Side-chain swaps in a minibinder for a malonate decarboxylase acyl carrier protein

The target is the malonate decarboxylase acyl carrier protein of Neisseria sp. 3986, or possibly one domain of it. Its site spans several strands, the neighbouring loops and part of a helix.

Target sequence: MERFSFSMPAAGTARRHAAAGCVASGDLEILLEPAAGGCLHITVMSSVNGGRARWRALFERALSDRAVPAGRVEIHDFGATPGVVRLRLAQIFTEAGV

The starting design, a helical minibinder of 84 residues: SRLEFQFNMLQKLIKSLKKGGAKKSDIKSVENYLKQYVKAAEKAEAAKEAGDEAEAKKNKEKAREIARKALEEIRKINKALANQ

Predicted starting complex, target first:
Amino acid sequence: MERFSFSMPAAGTARRHAAAGCVASGDLEILLEPAAGGCLHITVMSSVNGGRARWRALFERALSDRAVPAGRVEIHDFGATPGVVRLRLAQIFTEAGV
Amino acid sequence: SRLEFQFNMLQKLIKSLKKGGAKKSDIKSVENYLKQYVKAAEKAEAAKEAGDEAEAKKNKEKAREIARKALEEIRKINKALANQ
């Protein structure tokens, strides 16, 4: 397992904690924890090594042109495709009241 | 481990539901799922220590299914709270 950490500017807050992705391999588990501050902190624990640049590019493409809430996102990845990652991110932001 | 992550996630979500004013009956329902999760996870760990890989796998899969159901219930409760 490898750990990757990322940060990005935030605009606003989530109303509640949210989680998604509790299925078998080929998916991920994700938790959003609201917190005060100006940043969203993202931690990825992945079963796939060497993916830091790929994850950074994914987050930049998926999140750079939308408001993201201040807080912490924790991701445990079990080989999810970029499409699954995008789906789970959208799901938790909606569920958290962003 | 994955079981530890799911346990911590469920604990944090339950605390968030309480802060959000969820009904006591809804909190109890999710807490019952957490109790079932812990029971299955403990059986999986005991089976692993005993060398019974088939029983360990069975209980790990049970714990994952319980966590999935708990998350679906939490999502329904959060949706109801958002509509208040």

The target's strands offer small alanines and Leu31 beside the acidic Glu29, Glu33 and Glu74. Its loops supply Arg15, Arg16, His17 and the stretch from Gly21 to Gly26, and its helix supplies Glu95. The binder faces this surface with its first and third helices.

Every structure and change in binding described here is computed, not measured. Each mutant carries one swap in the binder and is compared with the working design, the best so far.

1. What happens when Arg75Gly removes a side chain from the binder's third helix? Prediction: the swap weakens binding. Arg75 hydrogen-bonds to the backbone of target Ala19 and lies against Glu95, whereas the glycine mutant cannot be placed reliably on the target. Losing those contacts may be the cause, though glycine also tends to destabilize helices.

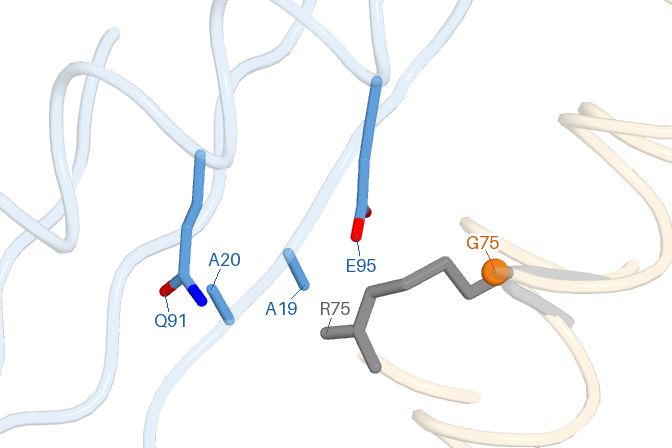
Arg75Gly near target Ala19, Ala20, Gln91 and Glu95, with the old side chain in gray, the new residue in orange and the target's residues in blue. Here and below, any dashes link polar atoms that lie close in one sampled model; the text follows the consensus of the predictions, so the two can differ.

2. How does the design respond to Arg68Tyr, also in the third helix? Prediction: the swap is neutral. The arginine only grazes target Val23, and the tyrosine only grazes Gly21, so there seems little to lose or gain. The working design is unchanged.

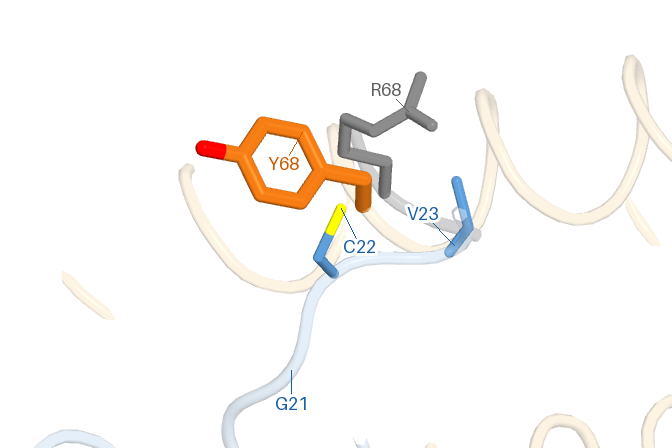
Arg68Tyr beside target Gly21, Cys22 and Val23.

3. What does Arg2His do at the start of the first helix? Prediction: binding stays about the same. Arg2 forms a salt bridge with target Glu29, hydrogen-bonds to the Val23 backbone and rests against Val23 and Phe78. Histidine keeps that packing and offers Glu29 a hydrogen bond, which may make up for the lost arginine bonds. Binder Ser16 also loses a hydrogen bond to target His17. Arg2 stays.

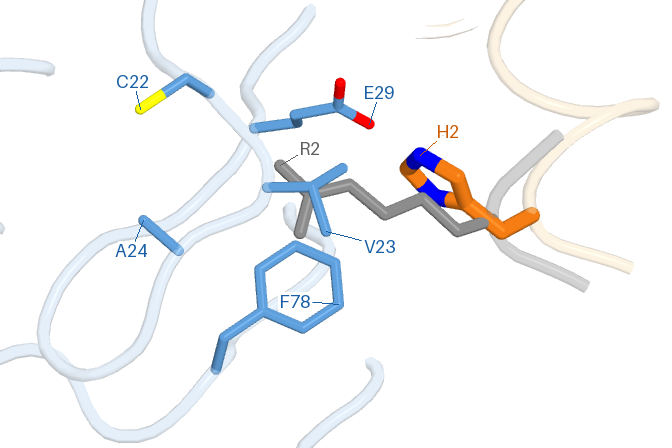
Arg2His with target Val23, Glu29 and Phe78.

4. How does Phe5Arg fare, one turn along the same helix? Prediction: it impairs binding. The phenylalanine ring lies against target Glu29 and His76. Arginine might seem a natural partner for the glutamate, but the mutant has no dependable bound position. A broad, flat ring may matter more here than a complementary charge.

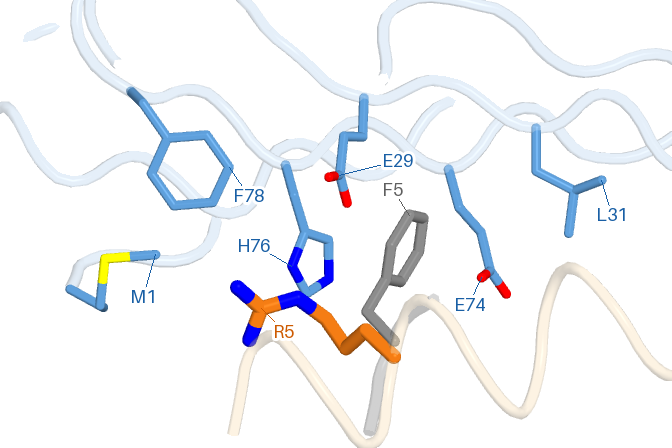
Phe5Arg, laid onto the earlier design's pose, near target Glu29, Leu31, Glu74 and His76.

5. What about Gln6Arg, at the next position? Prediction: binding strengthens greatly. Gln6 hydrogen-bonds to target Glu29; arginine turns this into a salt bridge and also reaches Cys22. Binder Arg2 moves its backbone hydrogen bond from target Val23 to Gly26, and binder Arg64 gains one to Cys22, although Ser16 loses one to His17. The new charge pair and the added hold on the loop probably both contribute. Gln6Arg joins the working design.

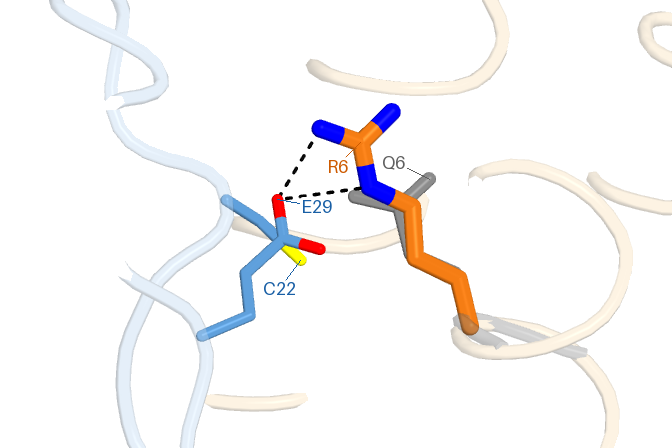
Gln6Arg with target Cys22 and Glu29.

6. What follows from Arg64Phe in the third helix? Prediction: the modelled interface deteriorates sharply. Arg64 runs along target Cys22, Val23 and Ala24 and donates a hydrogen bond to the Cys22 backbone. Phenylalanine still touches Cys22 and Val23 but cannot make that bond, and binder Arg2 loses its links to Gly26 and Glu29. New contacts elsewhere, including a salt bridge from binder Lys12 to target Glu74, apparently do not compensate.

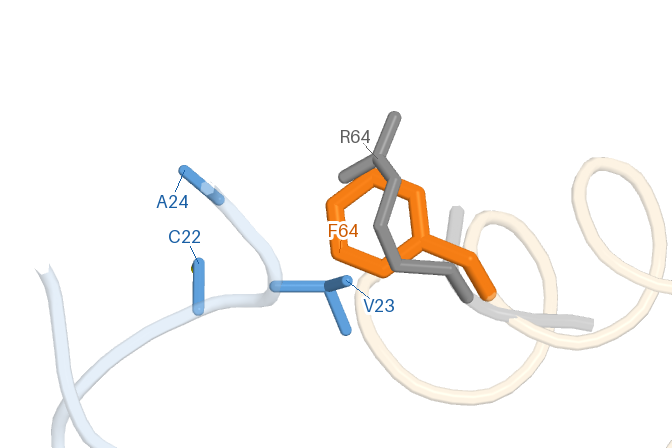
Arg64Phe against target Cys22, Val23 and Ala24.

7. How does Phe5Arg behave now that Arg6 is its neighbour? Prediction: it is strongly deleterious. The ring that covers target Glu29 and His76 is gone, and the mutant's placement is again uncertain. With Gln6Arg helping right next door, the value of a positive charge seems to depend on exactly where it sits.

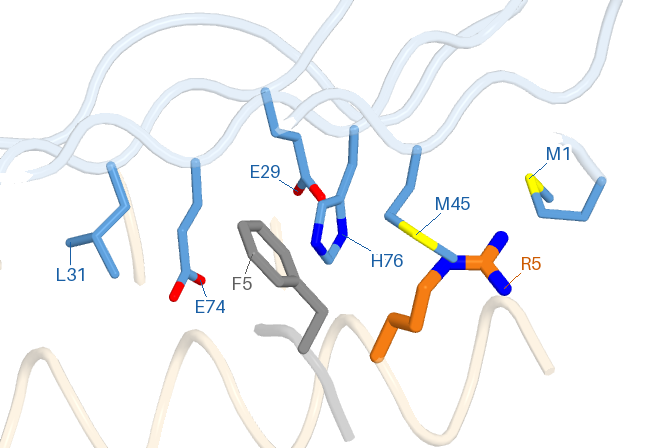
Phe5Arg near target Glu29, Leu31, Glu74 and His76.

8. What is the effect of Lys12Leu in the first helix? Prediction: binding is essentially unchanged. Lys12 makes a salt bridge with target Glu33, while leucine merely brushes His17, Leu31 and Glu33. The bridge therefore looks dispensable, as charge pairs exposed to water often are. The working design keeps its lysine.

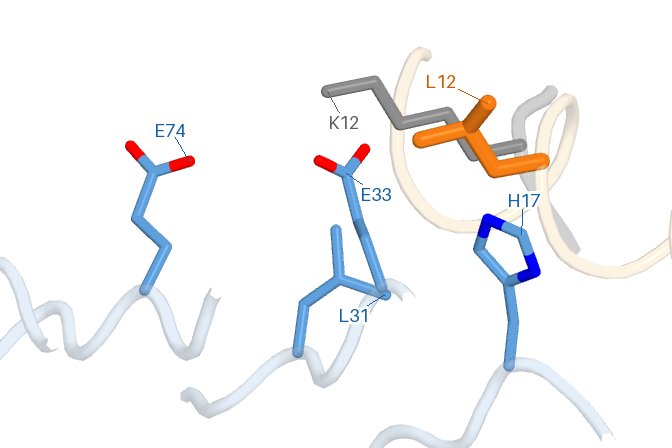
Lys12Leu near target His17, Leu31 and Glu33.

9. What happens with Arg64Lys, which preserves the positive charge? Prediction: the mutant is a much poorer binder. Lysine touches only target Val23, giving up the hydrogen bond to Cys22 and the contact with Ala24. Binder Ala67 and Leu71 also come away from target Cys22 and Ala20, respectively. Arginine's longer reach and flat guanidinium group seem to provide what charge alone does not.

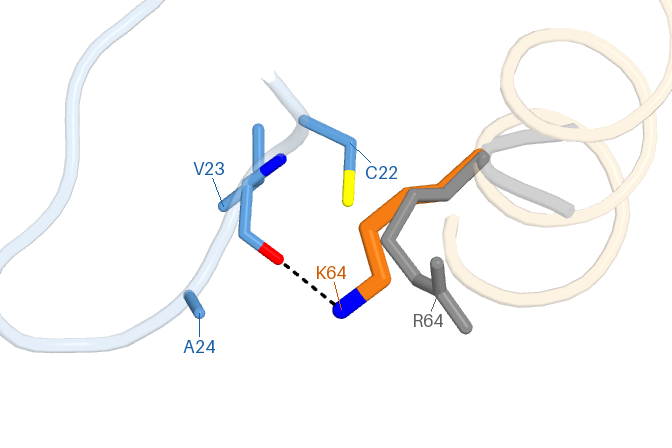
Arg64Lys beside target Cys22, Val23 and Ala24.

10. How does Phe5Met, an exchange of hydrophobic side chains, turn out? Prediction: it weakens binding severely. Phenylalanine lies across target Glu29 and His76, but with methionine no trustworthy arrangement of the complex emerges. Since flexible arginine and flexible methionine both do poorly, the ring's rigid shape is probably what suits this spot.

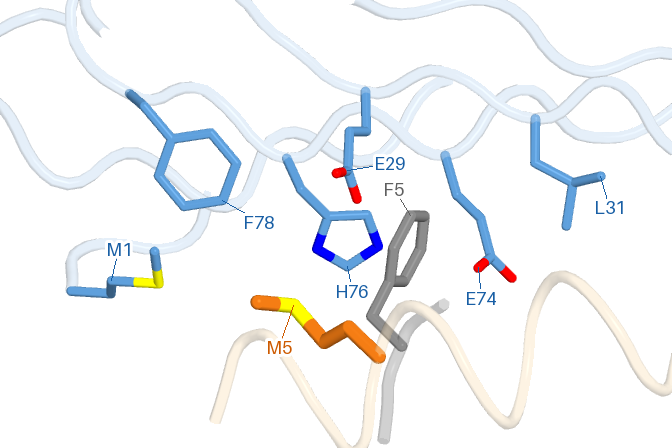
Phe5Met near target Glu29, Leu31, His76 and Phe78.

11. What does Arg2Tyr do to the working design? Prediction: it greatly impairs binding. Tyrosine sits against target Val23 and Phe78 but lacks arginine's salt bridge to Glu29 and hydrogen bond to Gly26. Binder Arg6 and Arg64 both lose touch with target Cys22. Histidine, tolerated here before Gln6Arg, kept a bond to Glu29, so that polar link may be the difference, though the backgrounds also differ.

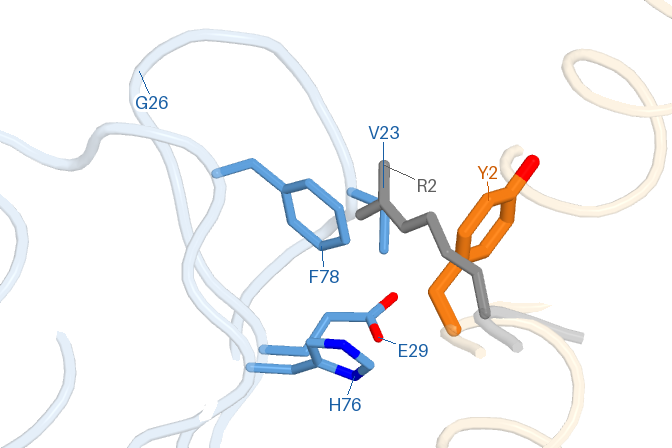
Arg2Tyr with target Val23, Gly26, Glu29 and Phe78.

12. And Arg75Met, back in the third helix? Prediction: the modelled interface is far worse. In the working design Arg75 simply leans on target Glu95, and methionine does too, so the local contacts do not explain the result. Farther off, binder Arg2 loses its hold on target Gly26 and Glu29. As glycine also did poorly, arginine may help seat the whole binder.

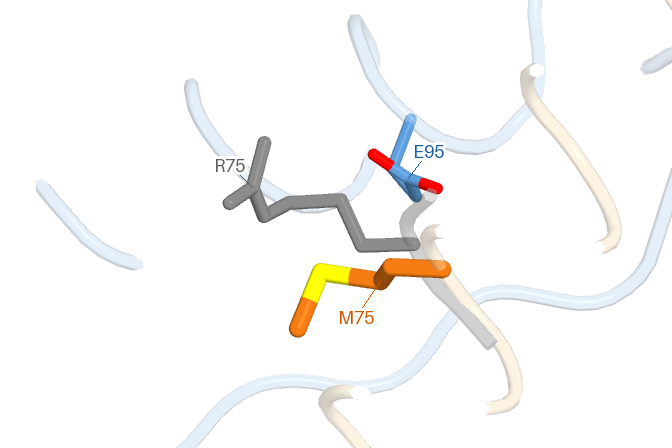
Arg75Met next to target Glu95.

13. What comes of Lys12Tyr in the first helix? Prediction: the swap is highly deleterious. Lysine pairs with target Glu33, whereas the tyrosine mutant settles into no convincing position. Leucine gave up the same salt bridge harmlessly, so lost charge is an unlikely explanation. The bulky ring may fit badly, but that remains a guess.

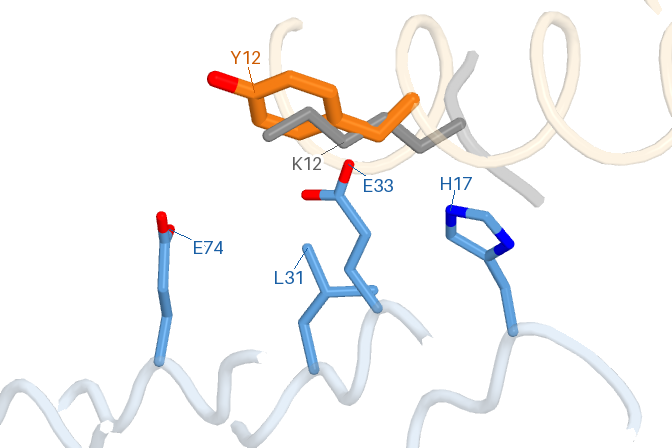
Lys12Tyr near target His17, Leu31, Glu33 and Glu74.

14. How does Ala82Asp fare at the end of the third helix? Prediction: it improves binding. Alanine makes only glancing contact with target Arg16, while aspartate forms salt bridges with both Arg15 and Arg16. Binder Arg75 also regains its hydrogen bond to the target's Ala19 backbone. An acidic side chain appears well matched to this basic loop, and Ala82Asp is carried forward alongside Gln6Arg.

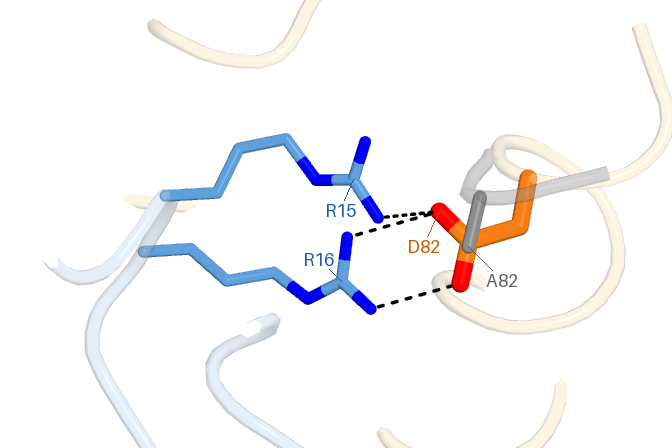
Ala82Asp with target Arg15 and Arg16.

15. What does Arg64Lys do with Asp82 in place? Prediction: binding weakens. This time lysine touches target Cys22, but without arginine's backbone hydrogen bond or its contacts with Val23 and Ala24. Binder Ala67 and Arg68 withdraw from Cys22, and Arg2 no longer rests against Gly26. Every replacement tried at position 64 loses the same hydrogen bond, which suggests that it helps secure the loop.

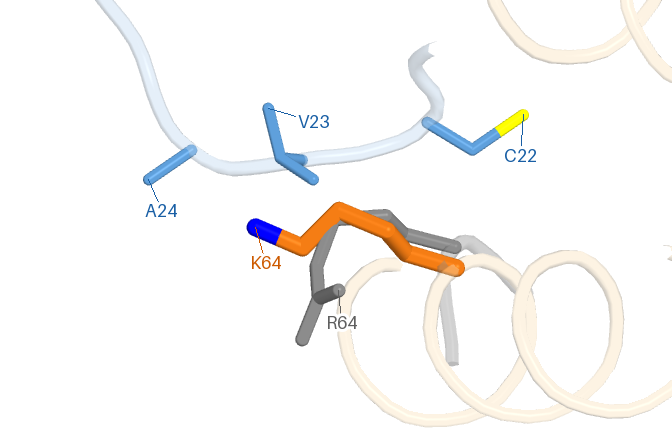
Arg64Lys near target Cys22, Val23 and Ala24.

16. What happens when Leu71Lys puts a charge in the middle of the third helix? Prediction: the mutant binds far more weakly. Leucine nestles against target Ala20 and Cys22. Lysine instead hydrogen-bonds to the Gly21 backbone and forms a salt bridge with Glu29, while binder Arg2 loses its bonds to Glu29 and Gly26. The lysine may displace an existing partner of the glutamate while sacrificing nonpolar packing.

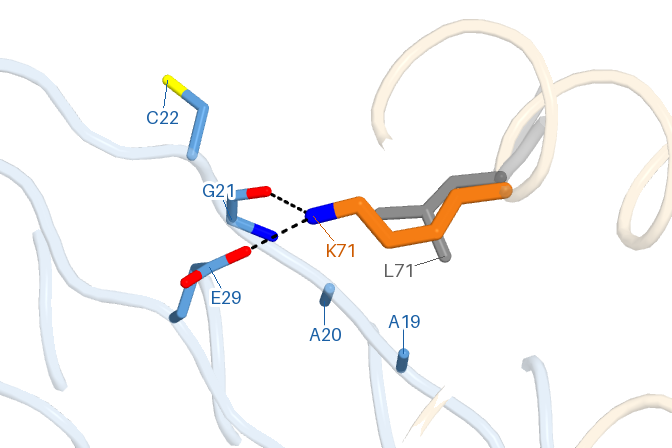
Leu71Lys with target Ala20, Gly21, Cys22 and Glu29.

17. How does Leu71Ile compare at the same position? Prediction: it is neutral. Isoleucine keeps the contact with target Cys22 and trades Ala20 for Ala19, while binder Arg75 loses a salt bridge to target Glu95. Set beside the lysine result, this suggests that nonpolar character matters more here than exact branching. Leu71 stays.

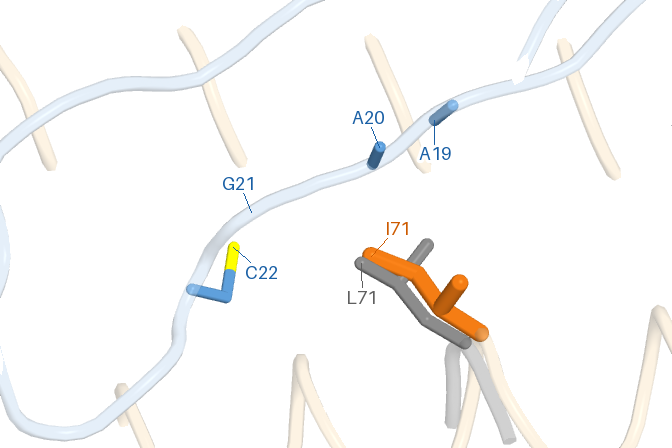
Leu71Ile against target Ala19, Ala20 and Cys22.

The best design overall carries Gln6Arg and Ala82Asp. It is a far better predicted binder than the starting design, and its interface is modelled with confidence.

Final sequence: SRLEFRFNMLQKLIKSLKKGGAKKSDIKSVENYLKQYVKAAEKAEAAKEAGDEAEAKKNKEKAREIARKALEEIRKINKALDNQ

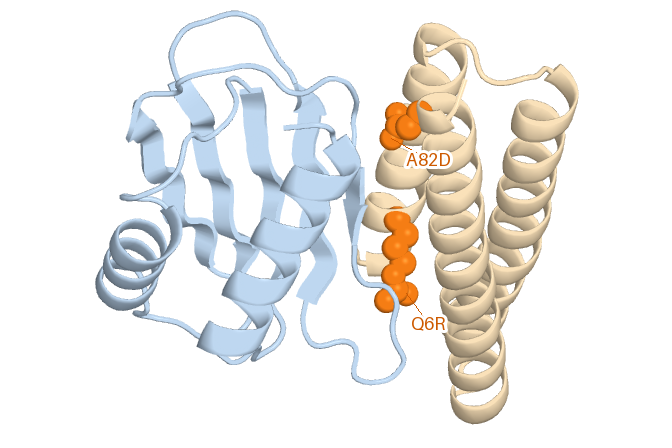
The whole final complex, with the target in pale blue, the binder in pale orange and the side chains changed by Gln6Arg and Ala82Asp as orange spheres.

What does this target want from a binder? The predictions favor a firm hold on its Glu29 and the loop from Cys22 to Gly26. Arginines at binder positions 2 and 6 pair with the glutamate, while Arg2 and Arg64 hydrogen-bond to the loop's backbone. Along the third helix, they favor arginine at 75, facing target Ala19 and Glu95, and aspartate at 82, facing target Arg15 and Arg16.

For packing, the predictions favor phenylalanine at binder position 5, over target Glu29 and His76, and leucine or isoleucine at 71, against target Cys22. Binder Met9, Leu13 and Ser16 line the target from His17 to Ala19, but their importance is untested. Position 12 accepts lysine or leucine, and position 68 accepts tyrosine, at least in the starting design.

The predictions argue against flexible substitutes for binder Phe5, tyrosine at 2 or 12, lysine or phenylalanine at 64, lysine at 71, and glycine or methionine at 75. They favor a new salt bridge where the surrounding hold on the target survives, and disfavor one gained at the cost of established packing and bonds.